Target, the gammaproteobacterial tRNA threonylcarbamoyladenosine biosynthesis protein TsaE: MSVESAEANSVFLSDDATTERLGRLVQDAVTPSSSRWVVFLRGDLGAGKTTLVRGLMRGFGYDGAVKSPTFTLVEPYESDEYHVYHFDLYRLVDPEELEFVGLEDYLDAELPSTLILIEWPERGGSALPGADIEIDLEVTGTARRARLTGRSVKGLEAVASILSQRTVLGD

Starting binder, a 78-residue minibinder: GEREREREREERRERRMLRILSYNLDRALSALYALLGIPNNPRGYLRGPVSIEDAIEAIEMVIDQAERLYDFVRRNRR

Predicted complex (target, then binder):
Amino acid sequence: MSVESAEANSVFLSDDATTERLGRLVQDAVTPSSSRWVVFLRGDLGAGKTTLVRGLMRGFGYDGAVKSPTFTLVEPYESDEYHVYHFDLYRLVDPEELEFVGLEDYLDAELPSTLILIEWPERGGSALPGADIEIDLEVTGTARRARLTGRSVKGLEAVASILSQRTVLGD
Amino acid sequence: GEREREREREERRERRMLRILSYNLDRALSALYALLGIPNNPRGYLRGPVSIEDAIEAIEMVIDQAERLYDFVRRNRR
Repeated sequence: MSVESAEANSVFLSDDATTERLGRLVQDAVTPSSSRWVVFLRGDLGAGKTTLVRGLMRGFGYDGAVKSPTFTLVEPYESDEYHVYHFDLYRLVDPEELEFVGLEDYLDAELPSTLILIEWPERGGSALPGADIEIDLEVTGTARRARLTGRSVKGLEAVASILSQRTVLGD
Repeated sequence: GEREREREREERRERRMLRILSYNLDRALSALYALLGIPNNPRGYLRGPVSIEDAIEAIEMVIDQAERLYDFVRRNRR
């Protein structure tokens, strides 16, 4: 893949606040649907994945601590208005662990407004569902760059919507 | 009907939350057992020497996960 094609779907993230604003744009793009969403978050340690999730959760109105569940595998955020499950597969050794936490239950099409966020999805292999949106975060000097890829019809629409609002992210 | 489907969704949500919170506690305990040098399963997760700082983090995680499970069970007691 050429650098030029990657830049078409890329946004520059100058600091943590900007990364959090991208998270809020993602939350806004997935909220109108009453269906299930799967978002993959890729990038090395320190690339901003958890910062992005924090911004997303702030968009839902959640004001508590947001940390990657690296040891626990999954962090549930449940309220009357949203159902968000944040996975971190960094320490996943055996994909069968995903069966133990009942990943298939989160994929139930009857659950309204369910959002599944998966950090380090490459560790999950074929045990994972297909994503609607993939976000690749890369460190660039003291900043970050995010590349957004839609993987389903609704994912493509959501990515287009997010990118149409990139001026909210600033420079 | 609609009421029956809503009841079934609520029951599945409760089972899902119990599974998540129980598994999280199990993972936190596994991290602590690895620190103490106690084998807790044959897969050997989190094996190896850990620092005092890692021990504190593992203990705090166990406390946090136990409290979350307790609160959920207590709130859904009936």

The site on TsaE spanned a loop and strand from Thr70 to Glu78, the strand residue Tyr85, a loop from Tyr90 to Val93, helical and loop segments from Glu97 to Leu111, and Arg123. It mixed greasy side chains with charged ones, mostly acidic.

All structures and outcomes here came from computational prediction, and none was measured in a laboratory. Each step was compared with the parent sequence, meaning the best design so far. The starting binder could not be placed reliably on the target, so its residues had no assignable contacts.

## Step 1: R16V, R19T and M61H

Arg16 and Arg19 in the binder's first helix became valine and threonine, and Met61 in its second helix became histidine. With these substitutions applied, predicted binding was roughly maintained. Trimming two long, positive side chains and making position 61 more polar left the placement unresolved, and the parent was kept.

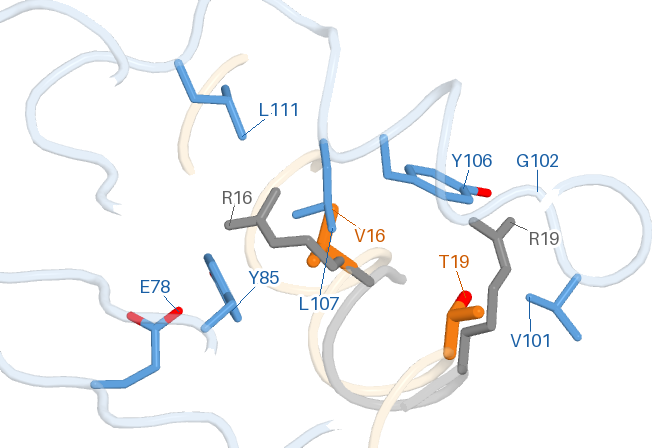
R16V and R19T are shown with target residues including Glu78, Tyr85 and Val101, with old side chains gray, new ones orange and the target's residues blue. In every panel, a dashed line is a polar contact in that particular model; some don't hold up in repeat predictions, and the text doesn't count them.

## Step 2: I20E, Y45E and M61I

Glutamate replaced the binder's Ile20 in the first helix and Tyr45 in the connecting loop, while Met61 became isoleucine. For this variant, predicted affinity fell relative to the parent, and it was discarded. Extra negative charge may have suited the acidic site poorly, but there was no reliable complex in which to check this.

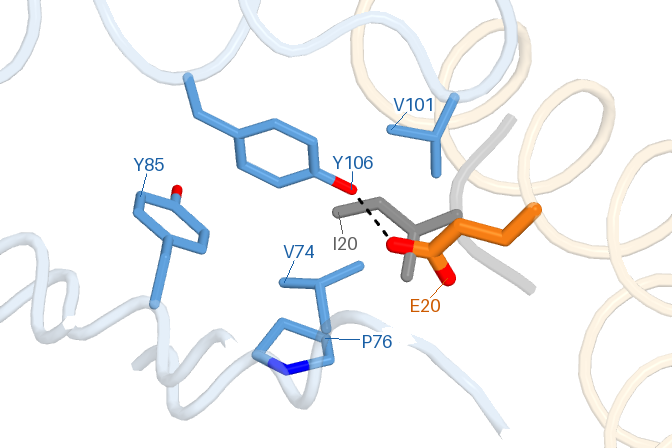
I20E is shown with the target's Val74, Pro76, Tyr85, Val101 and Tyr106.

## Step 3: R12I, R13M and I20V

In the binder's first helix, Arg12 and Arg13 became hydrophobic and Ile20 lost a methylene group. When these substitutions were applied, computed binding stayed about flat. The added greasy surface brought no definite binding mode, and the parent remained.

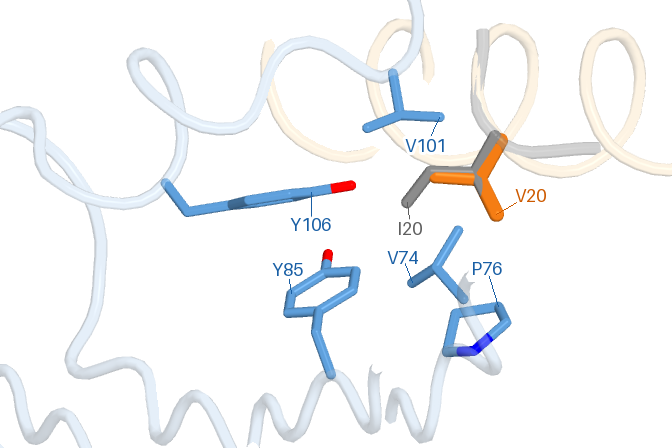
I20V is shown with the target's Val74, Pro76, Tyr85, Val101 and Tyr106.

## Step 4: A31E

The binder's small Ala31, further along the first helix, became a longer, negatively charged glutamate. The modelled complex was likely no tighter or looser than the parent's. Its geometry stayed uncertain, and the substitution was dropped.

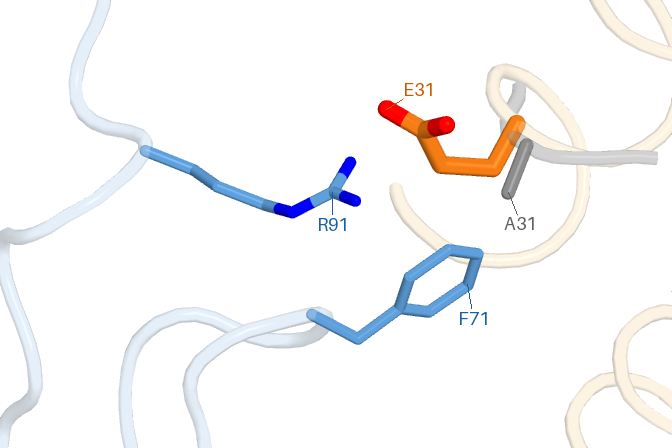
A31E is shown with the target's Phe71 and Arg91.

## Step 5: Y45E and L46A

Two bulky residues in the binder's loop, Tyr45 and Leu46, became glutamate and alanine. This binder approximately matched the parent in predicted affinity. Neither new side chain touched the target consistently, and neither was retained.

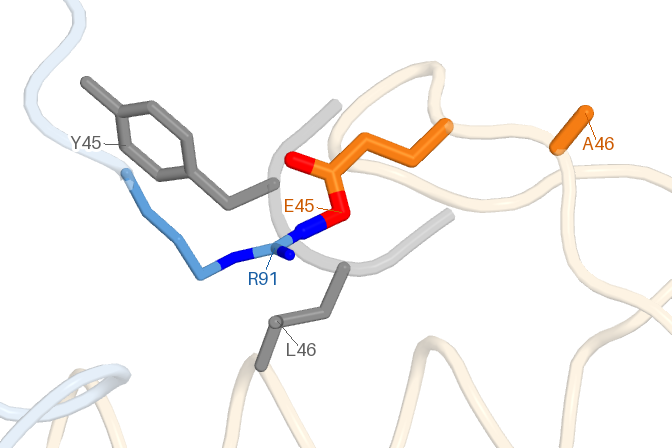
Y45E and L46A are shown with the target's Arg91, with the old binder laid onto the new pose.

## Step 6: A58I

Ala58 in the binder's second helix became a larger, branched isoleucine. With A58I applied, predicted binding was reduced. The variant still lacked a dependable placement, so contacts could not explain the decline, and the parent stood.

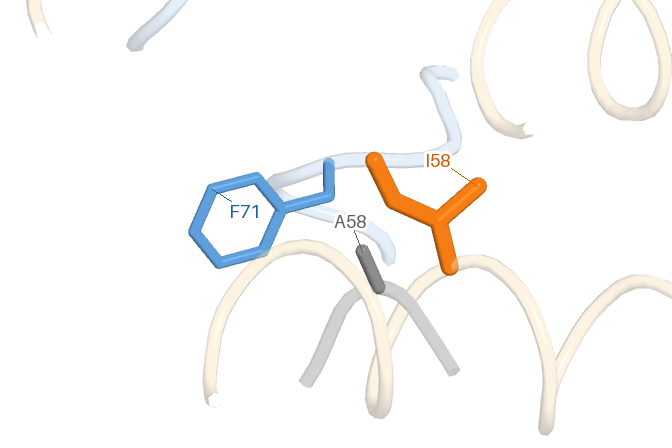
A58I is shown with the target's Phe71, with the old binder laid onto the new pose.

## Step 7: Y23F and L46V

The binder's Tyr23, in the first helix, lost its hydroxyl, and Leu46 in the loop was shortened to valine. For this variant, predicted affinity stayed about level. Phe23 lay against the target's Leu73, Phe100 and Val101, while Val46 found no lasting partner. An aromatic ring made chemical sense on that hydrophobic patch, but the pair earned no place in the parent.

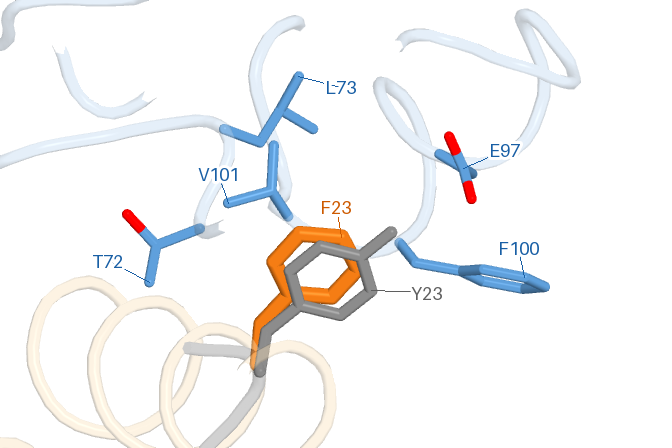
Y23F is shown with the target's Thr72, Leu73, Glu97, Phe100 and Val101.

## Step 8: V50I

Val50 in the binder's loop gained one carbon to become isoleucine. Once V50I was applied, computed binding remained essentially flat. This conservative change did not settle the binder on the target and was set aside.

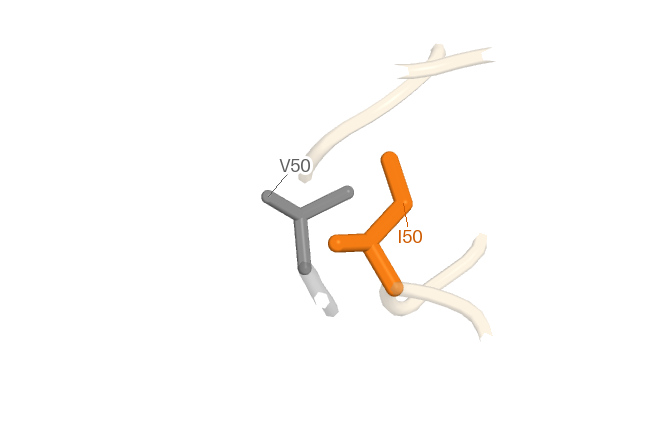
V50I is shown with no target residue close enough to be drawn.

## Step 9: Y45Q, A58I and F72L

The binder's loop residue Tyr45 became glutamine, while Ala58 and Phe72 in the second helix became isoleucine and leucine. The resulting complex was predicted to be tighter than the parent's, and this variant became the parent sequence.

The binder now had a definable position. Gln45 rested against the target's Val93 and Ile58 against its Phe71, whereas Leu72 made no persistent contact. Isoleucine can cover an aromatic ring well, yet A58I alone had fared worse in step 6. The gain therefore seemed to depend on one or both of its companions, and no single substitution could take the credit.

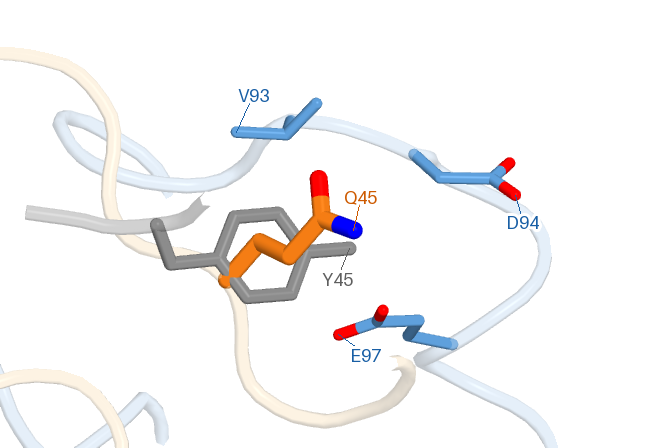
Y45Q is shown with the target's Val93, Asp94 and Glu97.

## Step 10: R47E and R68E

Two binder arginines became glutamates. Arg47, in the loop, had made backbone hydrogen bonds with the target's Arg91 and leaned on both Arg91 and Arg123, close to the latter's positive charge. Arg68, in the second helix, had formed a salt bridge with the target's Glu75 and a hydrogen bond to its Pro76 backbone.

In the prediction, this binder underperformed the parent by a wide margin and was rejected. It no longer had a reliable placement. Glu47 might have complemented Arg123, but Glu68 would have faced another acid in Glu75. That repulsion was a plausible cause, although the two reversals were not tested separately.

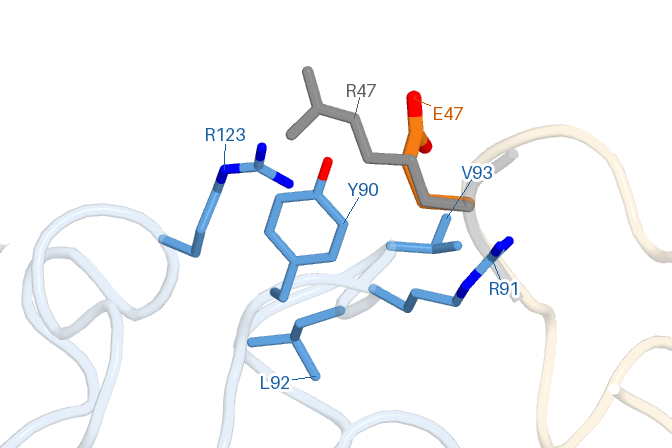
R47E is shown with the target's Tyr90, Arg91, Leu92, Val93 and Arg123.

## Step 11: G44R

The binder's loop residue Gly44, whose backbone had hydrogen-bonded to the target's Glu97, became arginine. With G44R applied, predicted binding was sharply reduced, and the parent was kept. The binding mode became uncertain despite the prospect of a salt bridge. Glycine fits tight spaces and allows backbone angles that other residues disfavor, so arginine probably crowded or reshaped the loop.

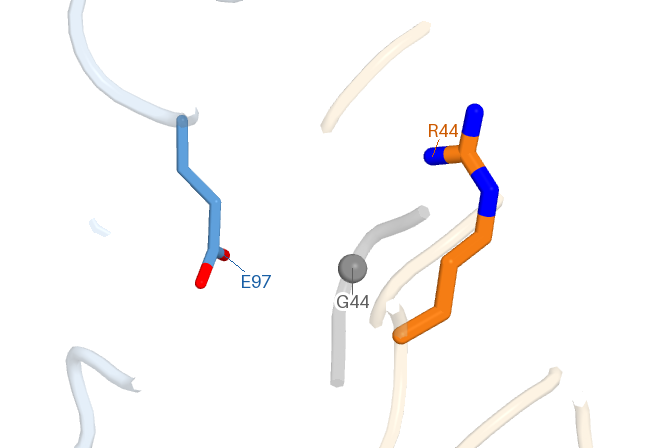
G44R is shown with the target's Glu97.

## Step 12: R19Y, R27Q and P49A

The binder's Arg19 became tyrosine, Arg27 glutamine and Pro49 alanine. In the first helix, Arg19 had touched the target's Val101 and paired with Asp105, while Arg27 had hydrogen-bonded to the backbone of Thr70 and Phe71. In the loop, the Pro49 backbone had accepted a hydrogen bond from the target's Arg91.

For this variant, predicted affinity fell steeply, and it was discarded. No trustworthy complex remained. Losing two arginines' polar contacts and proline's rigidity could all have contributed, in unknown proportions.

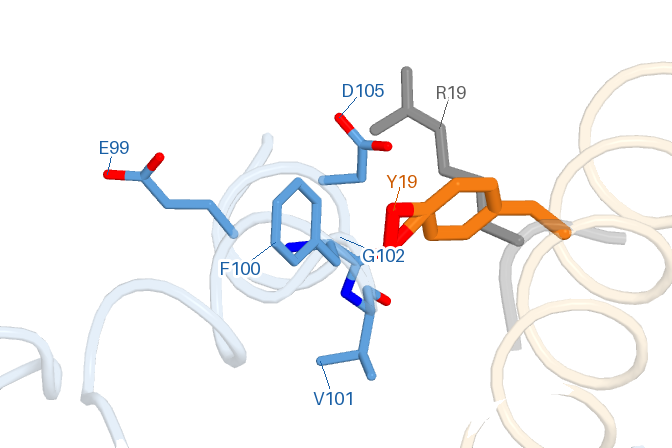
R19Y is shown with the target's Glu99, Phe100, Val101, Gly102 and Asp105.

## Step 13: R47Y and I58V

Tyrosine replaced the binder's Arg47, which had lain against the target's Arg91 and Arg123, and valine replaced Ile58, which had touched the target's Phe71. When both were applied, computed binding went down, so the parent stayed.

Tyr47 preserved the backbone hydrogen bonds and packing with Arg91, but lost contact with Arg123. Val58 still reached Phe71, and the binder's Arg16 gained contact with the target's Leu111. Relief of the like-charge pairing was evidently insufficient, perhaps outweighed by lost packing at 47 or thinner coverage of Phe71.

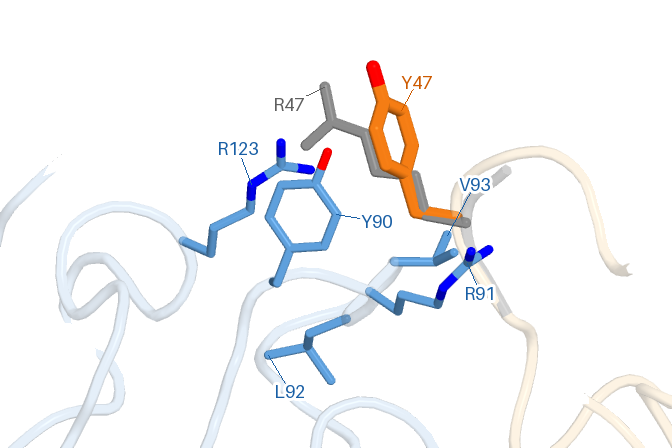
R47Y is shown with the target's Tyr90, Arg91, Leu92, Val93 and Arg123.

## Step 14: M61L

The binder's Met61, in the second helix against the target's Thr72, became leucine. The modelled complex was likely tighter than the parent's, and M61L was carried forward.

Leu61 touched both Thr72 and Phe71. Elsewhere, the binder's Arg16 gained contact with the target's Leu111, and Arg19 with Phe100 and Gly102. Hydrogen bonds from Arg27 to the target's Phe71 backbone and from Gly44 to Glu97 disappeared. Leucine, branched and less flexible than methionine, probably fitted more snugly beside Phe71 in this established binding mode.

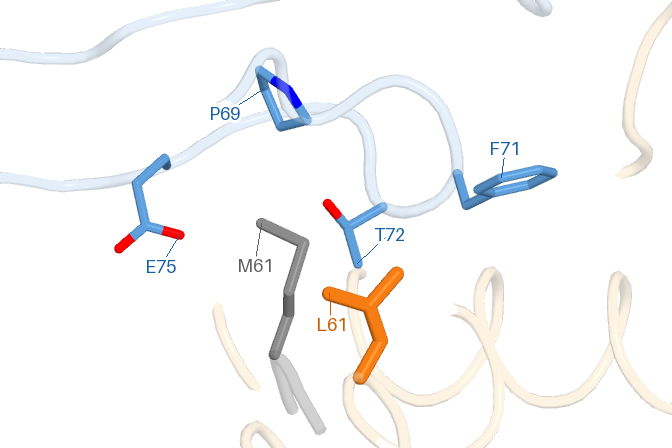
M61L is shown with the target's Pro69, Phe71, Thr72 and Glu75.

## Step 15: R19L

Leucine replaced the binder's Arg19, which had stretched across the target's Phe100, Val101 and Gly102, hydrogen-bonding to the Phe100 backbone and forming a salt bridge with Asp105. This binder was predicted to underperform the parent and was not adopted.

Leu19 reached only Val101, and the binder's Arg43 also lost contact with Phe100. The shorter, uncharged side chain could not replace arginine's polar interactions, which likely accounted for the decline.

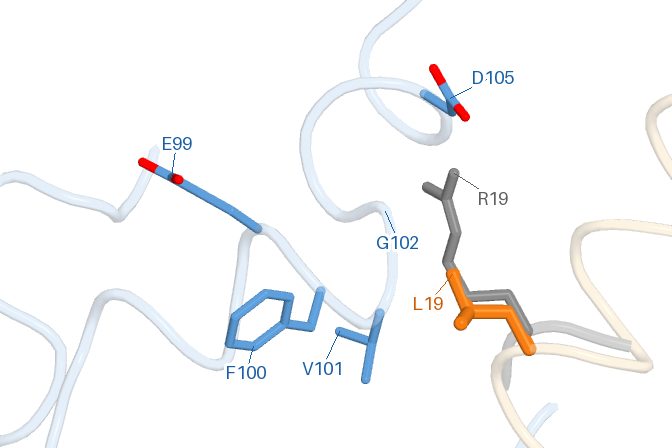
R19L is shown with the target's Glu99, Phe100, Val101, Gly102 and Asp105.

## Step 16: R19L and L21Y

The binder's Arg19, with its contacts from Phe100 to Asp105 on the target, again became leucine. Leu21, a first-helix residue with no regular target contact, became tyrosine. With both applied, predicted binding was enhanced, and this variant became the parent sequence.

Leu19 again touched only Val101, and Tyr21 merely grazed the target's Pro76. However, the binder's Met17 gained contact with Tyr85, Asn24 hydrogen-bonded to the Leu73 backbone, and Gly44 recovered its bond to Glu97. The binder's Arg27 lost its contact with Leu73 and its salt bridge with Glu97.

Comparison with step 15 credited L21Y with the improvement, at least alongside Leu19. Its slight direct contact suggested an indirect effect, perhaps a reseating of the first helix. L21Y was never tried alone.

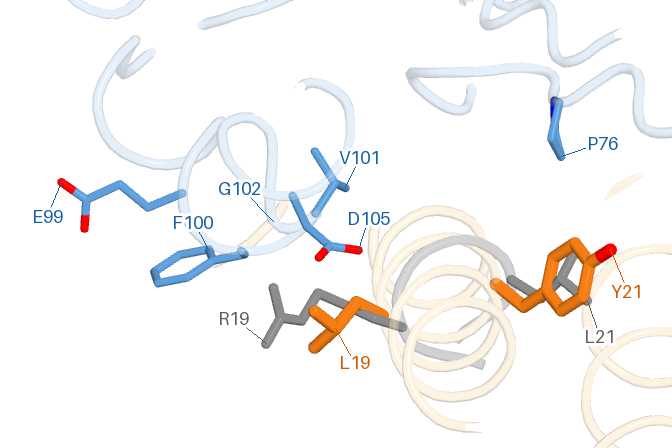
R19L and L21Y are shown with target residues including Pro76, Phe100, Val101 and Asp105.

## What the predictions favored

The best design carried R19L, L21Y, Y45Q, A58I, M61L and F72L. Its predicted binding was far better than the starting binder's, and its interface was modelled with confidence.

Final binder: GEREREREREERRERRMLLIYSYNLDRALSALYALLGIPNNPRGQLRGPVSIEDAIEIIELVIDQAERLYDLVRRNRR

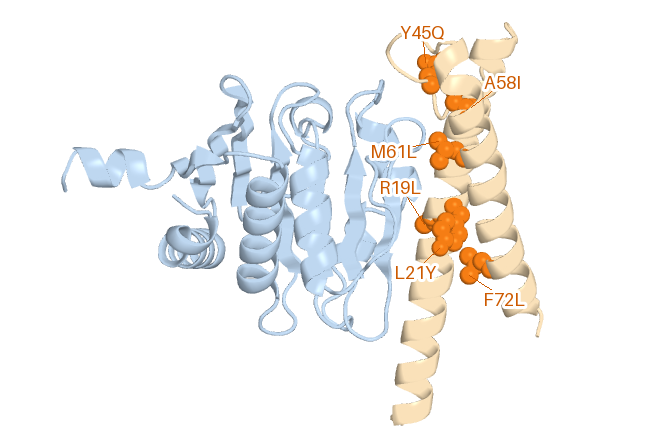
The whole final complex is shown with the target pale blue, the binder pale orange and side chains that differ from the start as orange spheres.

The predictions favored hydrophobic coverage of the target's Phe71, supplied by the binder's Leu46, Val50, Ile58 and Leu61, with the clearest evidence for leucine at 61. Along the first helix, Met17 and Ile20 covered the target's Pro76 and Tyr85, while aromatic Tyr23 met Leu73, Phe100 and Val101 and hydrogen-bonded to Glu97. Tyrosine was preferred at 21, at least with leucine at 19.

Polar contacts framed this packing, though most were not tested individually. The binder's Asn24 and Arg27 bonded to the target backbone from Thr72 to Val74. Its Arg12 paired with the target's Asp108, Arg13 and Arg16 with Glu78, and Arg68 with Glu75. The loop held the target's Arg91 through backbone hydrogen bonds from positions 47 to 49, and Glu97 through Gly44.

The predictions thus favored keeping glycine at 44 and positive side chains opposite the target's acids. They argued against reversing the charges at 47 and 68 together, combining R47Y with I58V, or replacing Arg19 with leucine without a compensating change.